The target was a BrnT family toxin with the sequence: MKFEWDAGKSVSNQEKHGIDFETAQRLWRDESRIEIQAPYPVEDRWILLGRLHGKIWAMVYTMRGDSVRIISVRRARKREVELYEG

The starting design was a 91-residue minibinder with the sequence: MSFLDALWRSLENPAVRRMWKRVKRVVKRLREDLGGGVVAILELTPDGLRVRVFLPKNEEHQIEITIKVGAPREAYEAMYERFKRELRALQ

Computed backbone of the complex, before any changes:
Amino acid sequence: MKFEWDAGKSVSNQEKHGIDFETAQRLWRDESRIEIQAPYPVEDRWILLGRLHGKIWAMVYTMRGDSVRIISVRRARKREVELYEG
Amino acid sequence: MSFLDALWRSLENPAVRRMWKRVKRVVKRLREDLGGGVVAILELTPDGLRVRVFLPKNEEHQIEITIKVGAPREAYEAMYERFKRELRALQ
Repeated sequence: MKFEWDAGKSVSNQEKHGIDFETAQRLWRDESRIEIQAPYPVEDRWILLGRLHGKIWAMVYTMRGDSVRIISVRRARKREVELYEG
Repeated sequence: MSFLDALWRSLENPAVRRMWKRVKRVVKRLREDLGGGVVAILELTPDGLRVRVFLPKNEEHQIEITIKVGAPREAYEAMYERFKRELRALQ
């Protein structure tokens, strides 16, 4: 799995949400992760719900050929946690 | 993100939510039995909430269930039993 991202957005994501994209790519190691596909072709974005360091995160990403392009990562909201754990 | 709103509205339906919980329980058990690597992909489609389950070391093989909104109770039971049967056939 190859990853790409905007370096400036990774820095701001760390400042705003407490995680940079280098760290967030490890969410893909969560074997219990849930991937949610937006209705194609209206939207081509995905959401990953995954656990890392005892917290549940929501990552917005797109597919760029063989690569995952990370757009943003934030703490999962209550409904997202319920979908993940529930 | 607007498509998540549609997803959440589908899950407000108690029958859909119960069905998702049942499917997730099966996926969790399968993941435990196989030692991980079982990924669930969710997509809201015109026919309902589609769940595709990918097995480890065989990402080309998937089992799919579409949880229809507003189906009668017996249809949900049939969907669930078919889903379990198909998963067992791949193990």

The site combined a strand edge with a neighbouring nonpolar surface. Binder A40 and L42, in the first strand, paired through their backbones with target E35 and Q37, while two binder helices covered target I34, I36, I47 and L83. All structures and binding outcomes described here were computed, and none was measured.

The first candidate combined W20F and R31N in the second helix. W20 had rested on target I34 and L83, and R31 had touched target S32 and hydrogen-bonded to the E31 backbone. Predicted affinity was lower. F20 met target I36 and L83, while N31 found no stable partner, suggesting that the smaller side chains lacked reach.

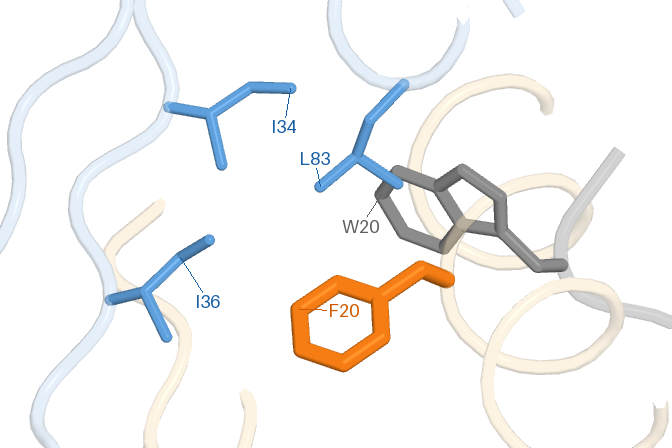
W20F beside target I34, I36 and L83, with the old side chain gray, the new one orange and target residues blue. In every panel, a dashed line is a polar contact in that particular model; the description keeps to bonds found in a majority of the models.

A40R and L42M altered both strand-pairing residues, of which L42 also contacted target I34, I36 and L83. The candidate ranked below the start. Pairing survived and R40 reached target I34, but M42 lost the leucine's packing. Either mutation could have been responsible.

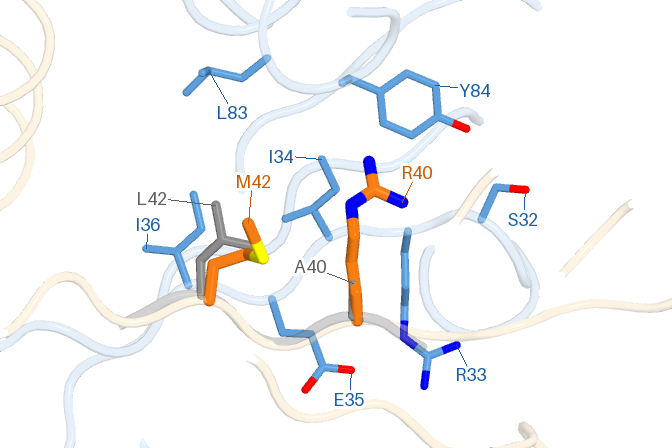
L42M and A40R with target residues including I34, E35, I36 and L83.

A40V alone enlarged an alanine that had hydrogen-bonded through its backbone to target E35. It was predicted to boost binding, and this candidate became the current lead. Valine kept the bond and added contact with target I34, plausibly helped by a branched, nonpolar shape that suits strands.

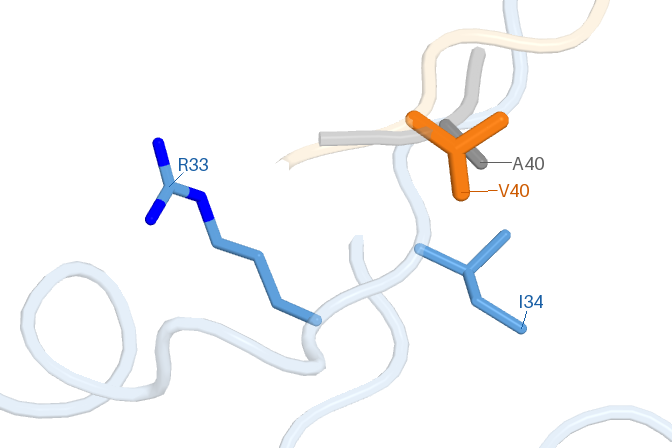
A40V beside target R33 and I34.

V40R and L42S replaced two side chains lying against target I34. The predicted effect was negative. Both positions kept their backbone bonds but lost I34, implying that polar side chains served this nonpolar patch less well.

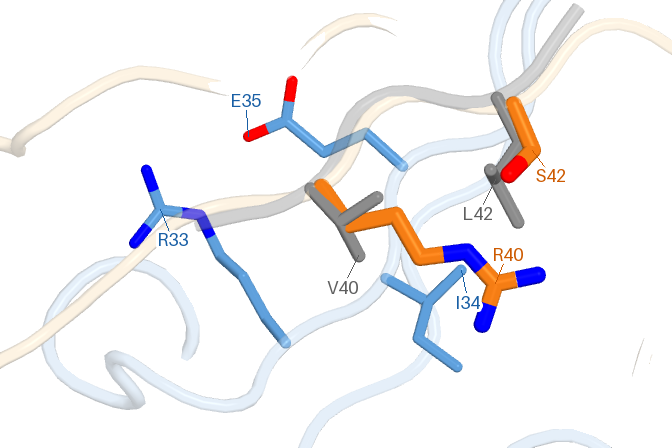
L42S and V40R with target R33, I34 and E35.

Next came F3D with V38K. In the first helix, F3 had spanned target I36, A38, P39, E43 and I47, whereas loop residue V38 only grazed target E31. Predicted affinity was far lower. The binder shifted, and neither new residue made more than glancing contact. A short, charged aspartate was probably ill suited to the largely nonpolar surface, although V38K may have contributed.

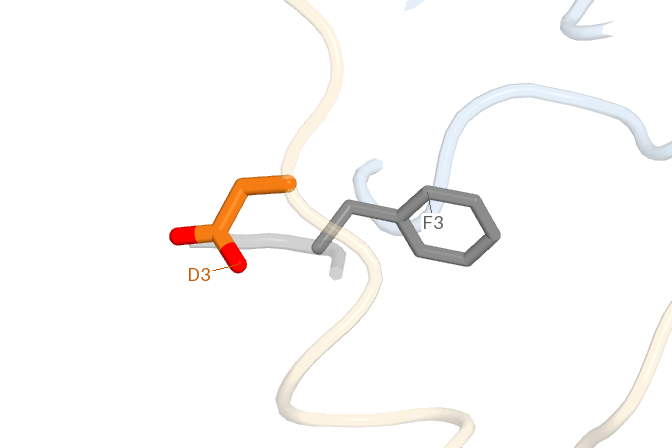
F3D, with the old binder laid onto the new pose.

F3L and L42V put smaller nonpolar residues at that same broad contact and at the one with target I34. This candidate was predicted to bind worse. L3 reached target A38, R45 and I47 but not I36 or P39, and V42 lost I34, so size and shape appeared to matter alongside hydrophobicity.

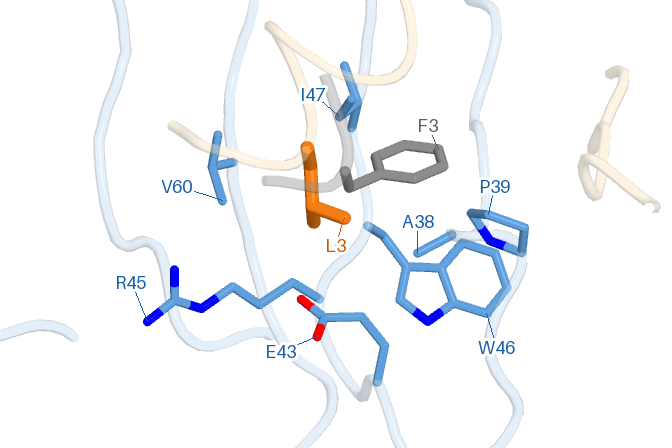
F3L with target residues including A38, P39, R45 and I47.

V39A and E43A shortened two binder strand residues that leaned on target R33 and Q37, respectively. The pair was predicted to diminish binding. Each alanine scarcely reached the old partner, and binder V40 left target I34, consistent with looser packing along the strand.

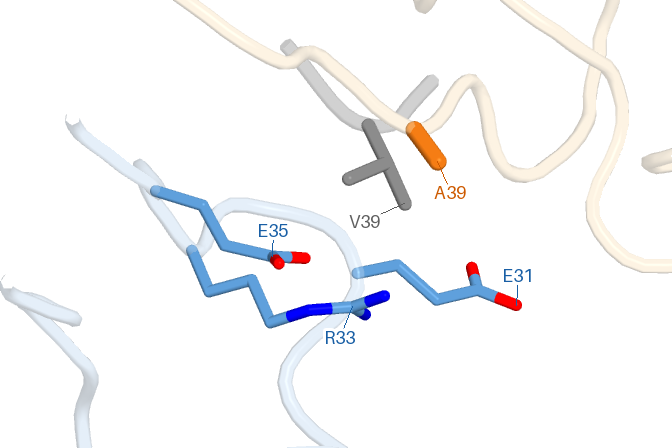
V39A near target E31, R33 and E35.

F3H and L42K exchanged the ring spread over target I36, P39 and I47 and the leucine beside target I34. Predicted affinity fell below that of the current lead. H3 touched just target R45 and I47, and K42 retained only backbone pairing. Both were probably too polar for the surfaces they inherited.

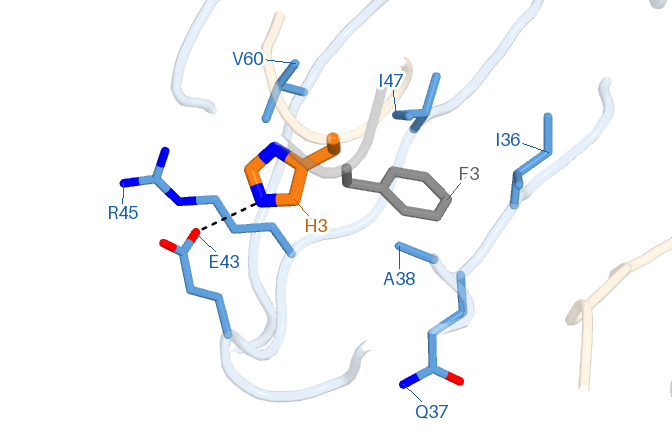
F3H with target residues including I36, A38, R45 and I47.

S2M changed a loop residue that skimmed target E43, while E43V changed the binder residue lying against target Q37. The candidate ranked lower. M2 made no lasting contact and V43 only brushed Q37, so a useful contact seemed to have gone unreplaced.

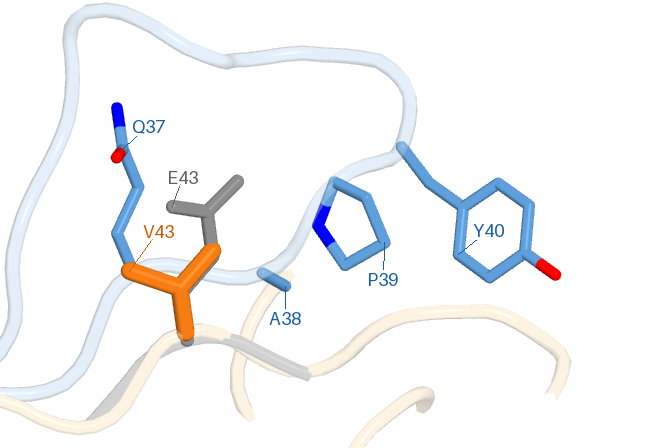
E43V near target Q37, A38, P39 and Y40.

W20M and L44H replaced the tryptophan on target I36 and L83 and a strand leucine at the fringe of target Q37 and P39. The predicted effect was negative. H44 settled against P39, but M20 held only L83, suggesting that methionine could not cover the same area as the broad ring.

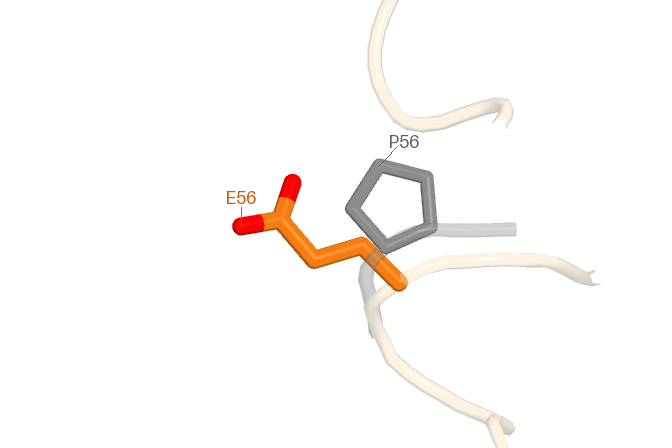

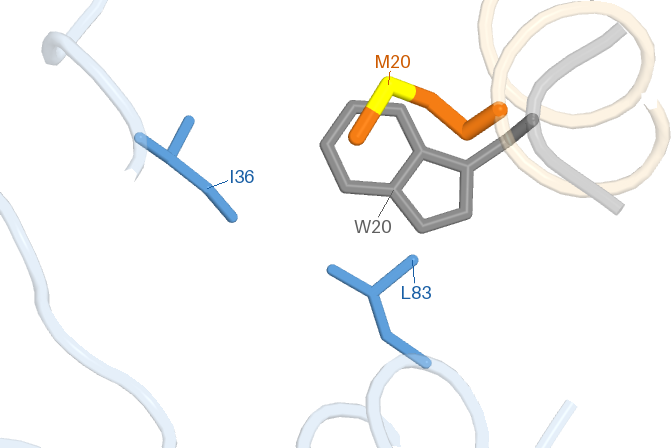P56E, with the old binder laid onto the new pose, followed by W20M beside target I36 and L83.

Immediately before that pair, P56E had been tried alone on the same lead, replacing a loop proline that rested on target E31. It was predicted to bind much worse. E56 found no steady partner, and binder R31, V39 and V40 lost their packing against target S32, R33 and I34. Repulsion from E31, or the loss of proline's rigidity, may have loosened this end of the interface.

W8M replaced a first-helix tryptophan lying on target R79, and the accompanying V40A returned the valine on target I34 to alanine. Predicted affinity was far higher, and the candidate became the current lead. M8 contacted both R79 and target L83, while binder L4 gained target E80. This design differed from the start only by W8M, which pointed to methionine as the source of the gain, perhaps because its flexible chain fitted the target helix more closely.

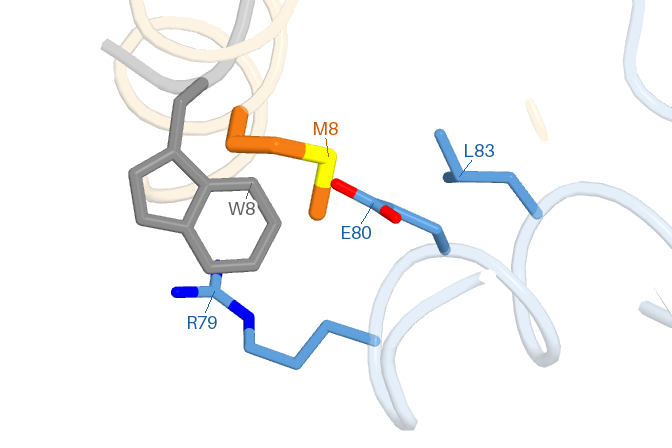
W8M beside target R79, E80 and L83.

V39M and L42M altered a valine touching target E31 and R33 and the leucine on target I34. Predicted affinity was essentially unchanged, and the current lead stood. The binder shifted, with M39 meeting target Y61 and M42 keeping only backbone bonds. New contacts, including a salt bridge from binder D5 to target R79, may have offset the losses.

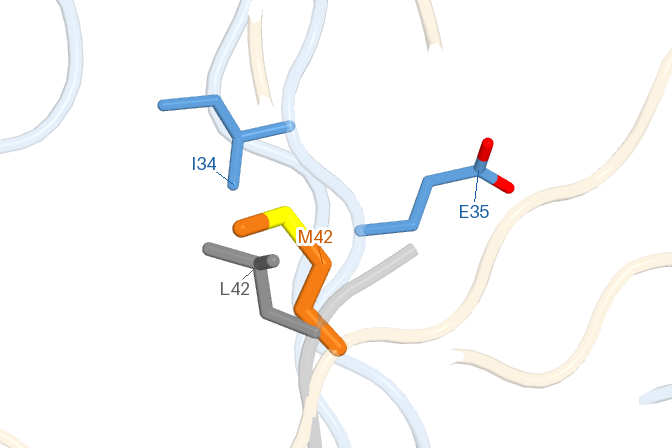
L42M beside target I34 and E35.

K24S was paired with G37N. In the second helix, K24 had lain along target I34, L83 and Y84 and hydrogen-bonded to the Y84 backbone, while loop residue G37 hardly reached target E31. The candidate ranked far lower. N37 touched E31 and S24 engaged only L83, from which binder M8 and L11 withdrew. Lysine's length or glycine's backbone freedom may have helped seat the helices.

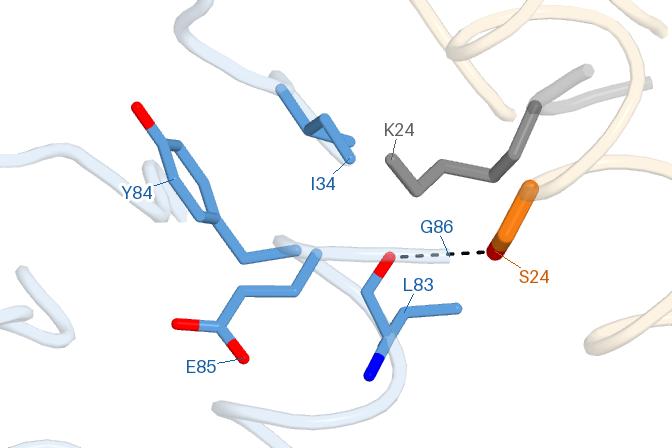
K24S with target residues including I34, L83 and Y84.

M1E and W20I changed the terminal methionine on target V60 and R74 and the tryptophan on target I36 and L83. They were predicted to diminish binding sharply. E1 had no stable contact, I20 kept only L83, and binder F3 left target I36, Q37 and P39. Poorer coverage around I36 was a plausible cause, although the added charge could also have mattered.

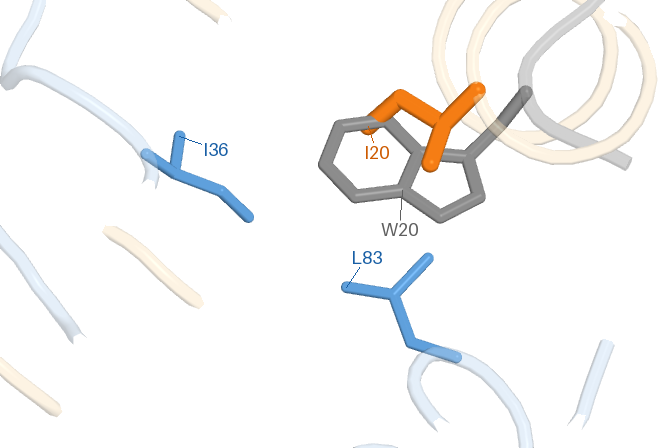
W20I beside target I36 and L83.

M1Q and E43Q placed glutamine at that same terminus and at the strand position touching target Q37 and P39. The predicted effect was positive, making this the current lead. Q1 had no lasting partner, but Q43 kept Q37 and formed hydrogen bonds to target E43 and the A38 backbone. A neutral amide probably suited that acidic neighbour better, though neither mutation was tested alone.

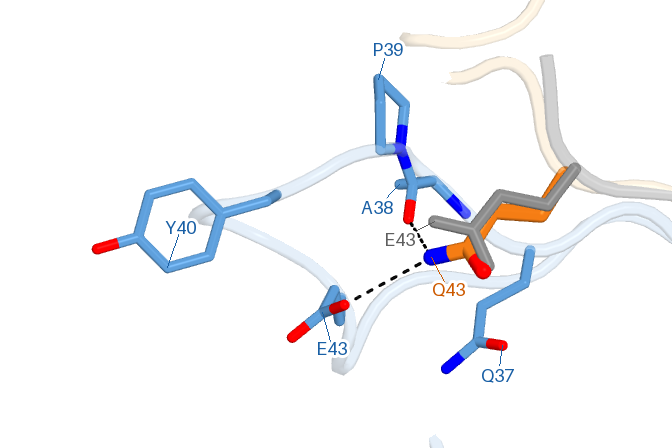
Binder E43Q with target residues including Q37, A38 and E43.

V38G and R52Q replaced a loop valine whose backbone bonded to target E31 and a second-strand arginine hydrogen-bonded to target Q37. Predicted affinity was much lower. The pose changed, G38 merely grazed target R33, and Q52 made no steady contact. A more flexible loop and a shorter side chain may have released two anchors together.

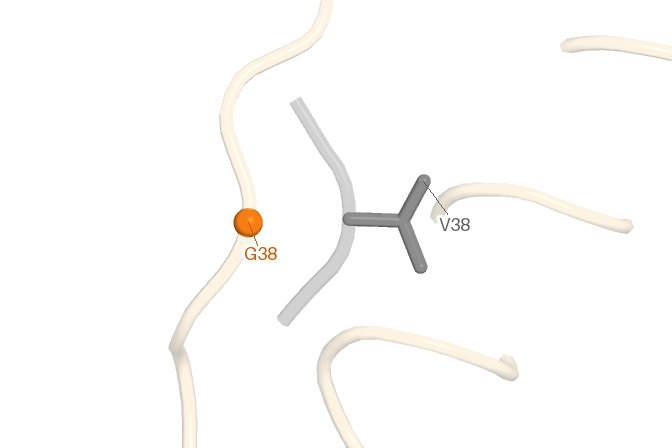
V38G, with the old binder laid onto the new pose.

L42S alone replaced the leucine that lay against target I34 and paired with E35 and Q37. The candidate was predicted to bind far worse. Serine preserved the pairing but lost I34, suggesting that backbone bonds could not substitute for nonpolar packing here.

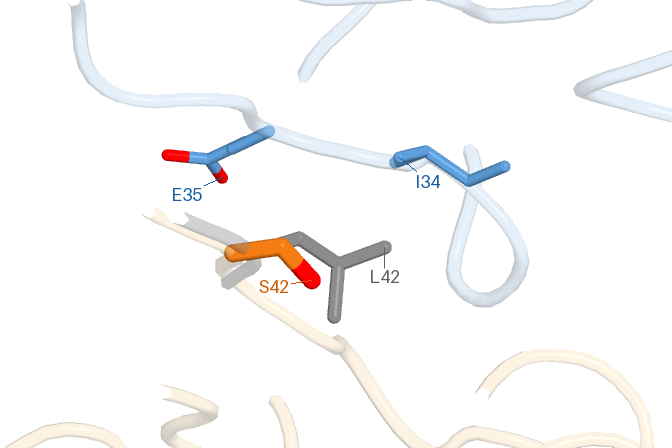
L42S beside target I34 and E35.

The best design carried M1Q, W8M and E43Q and ranked far higher than the start, with a confidently predicted interface. Its sequence was: QSFLDALMRSLENPAVRRMWKRVKRVVKRLREDLGGGVVAILQLTPDGLRVRVFLPKNEEHQIEITIKVGAPREAYEAMYERFKRELRALQ

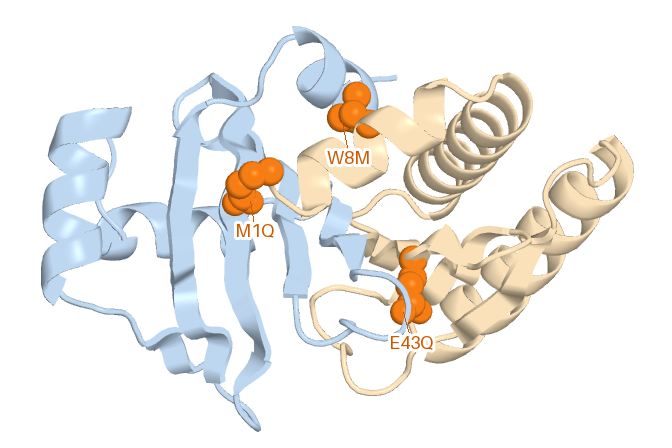
The final complex, with the target pale blue, the binder pale orange and side chains that differ from the start as orange spheres.

Overall, the predictions favored a binder strand paired with target E35 and Q37, with leucine at 42 covering target I34 and, probably, a neutral hydrogen-bonding residue at 43. Alanine or valine served at 40. In the helices, they favored methionine at 8 against target R79 and L83, large aromatics at 3 and 20 around target I36, and a long lysine at 24. Binder R31, V38, V39, R52 and P56 appeared to secure the margins, although much of this evidence came from paired mutations. The changes to avoid were serine at 42, glutamate at 56 and, less certainly, smaller or polar replacements for F3 and W20.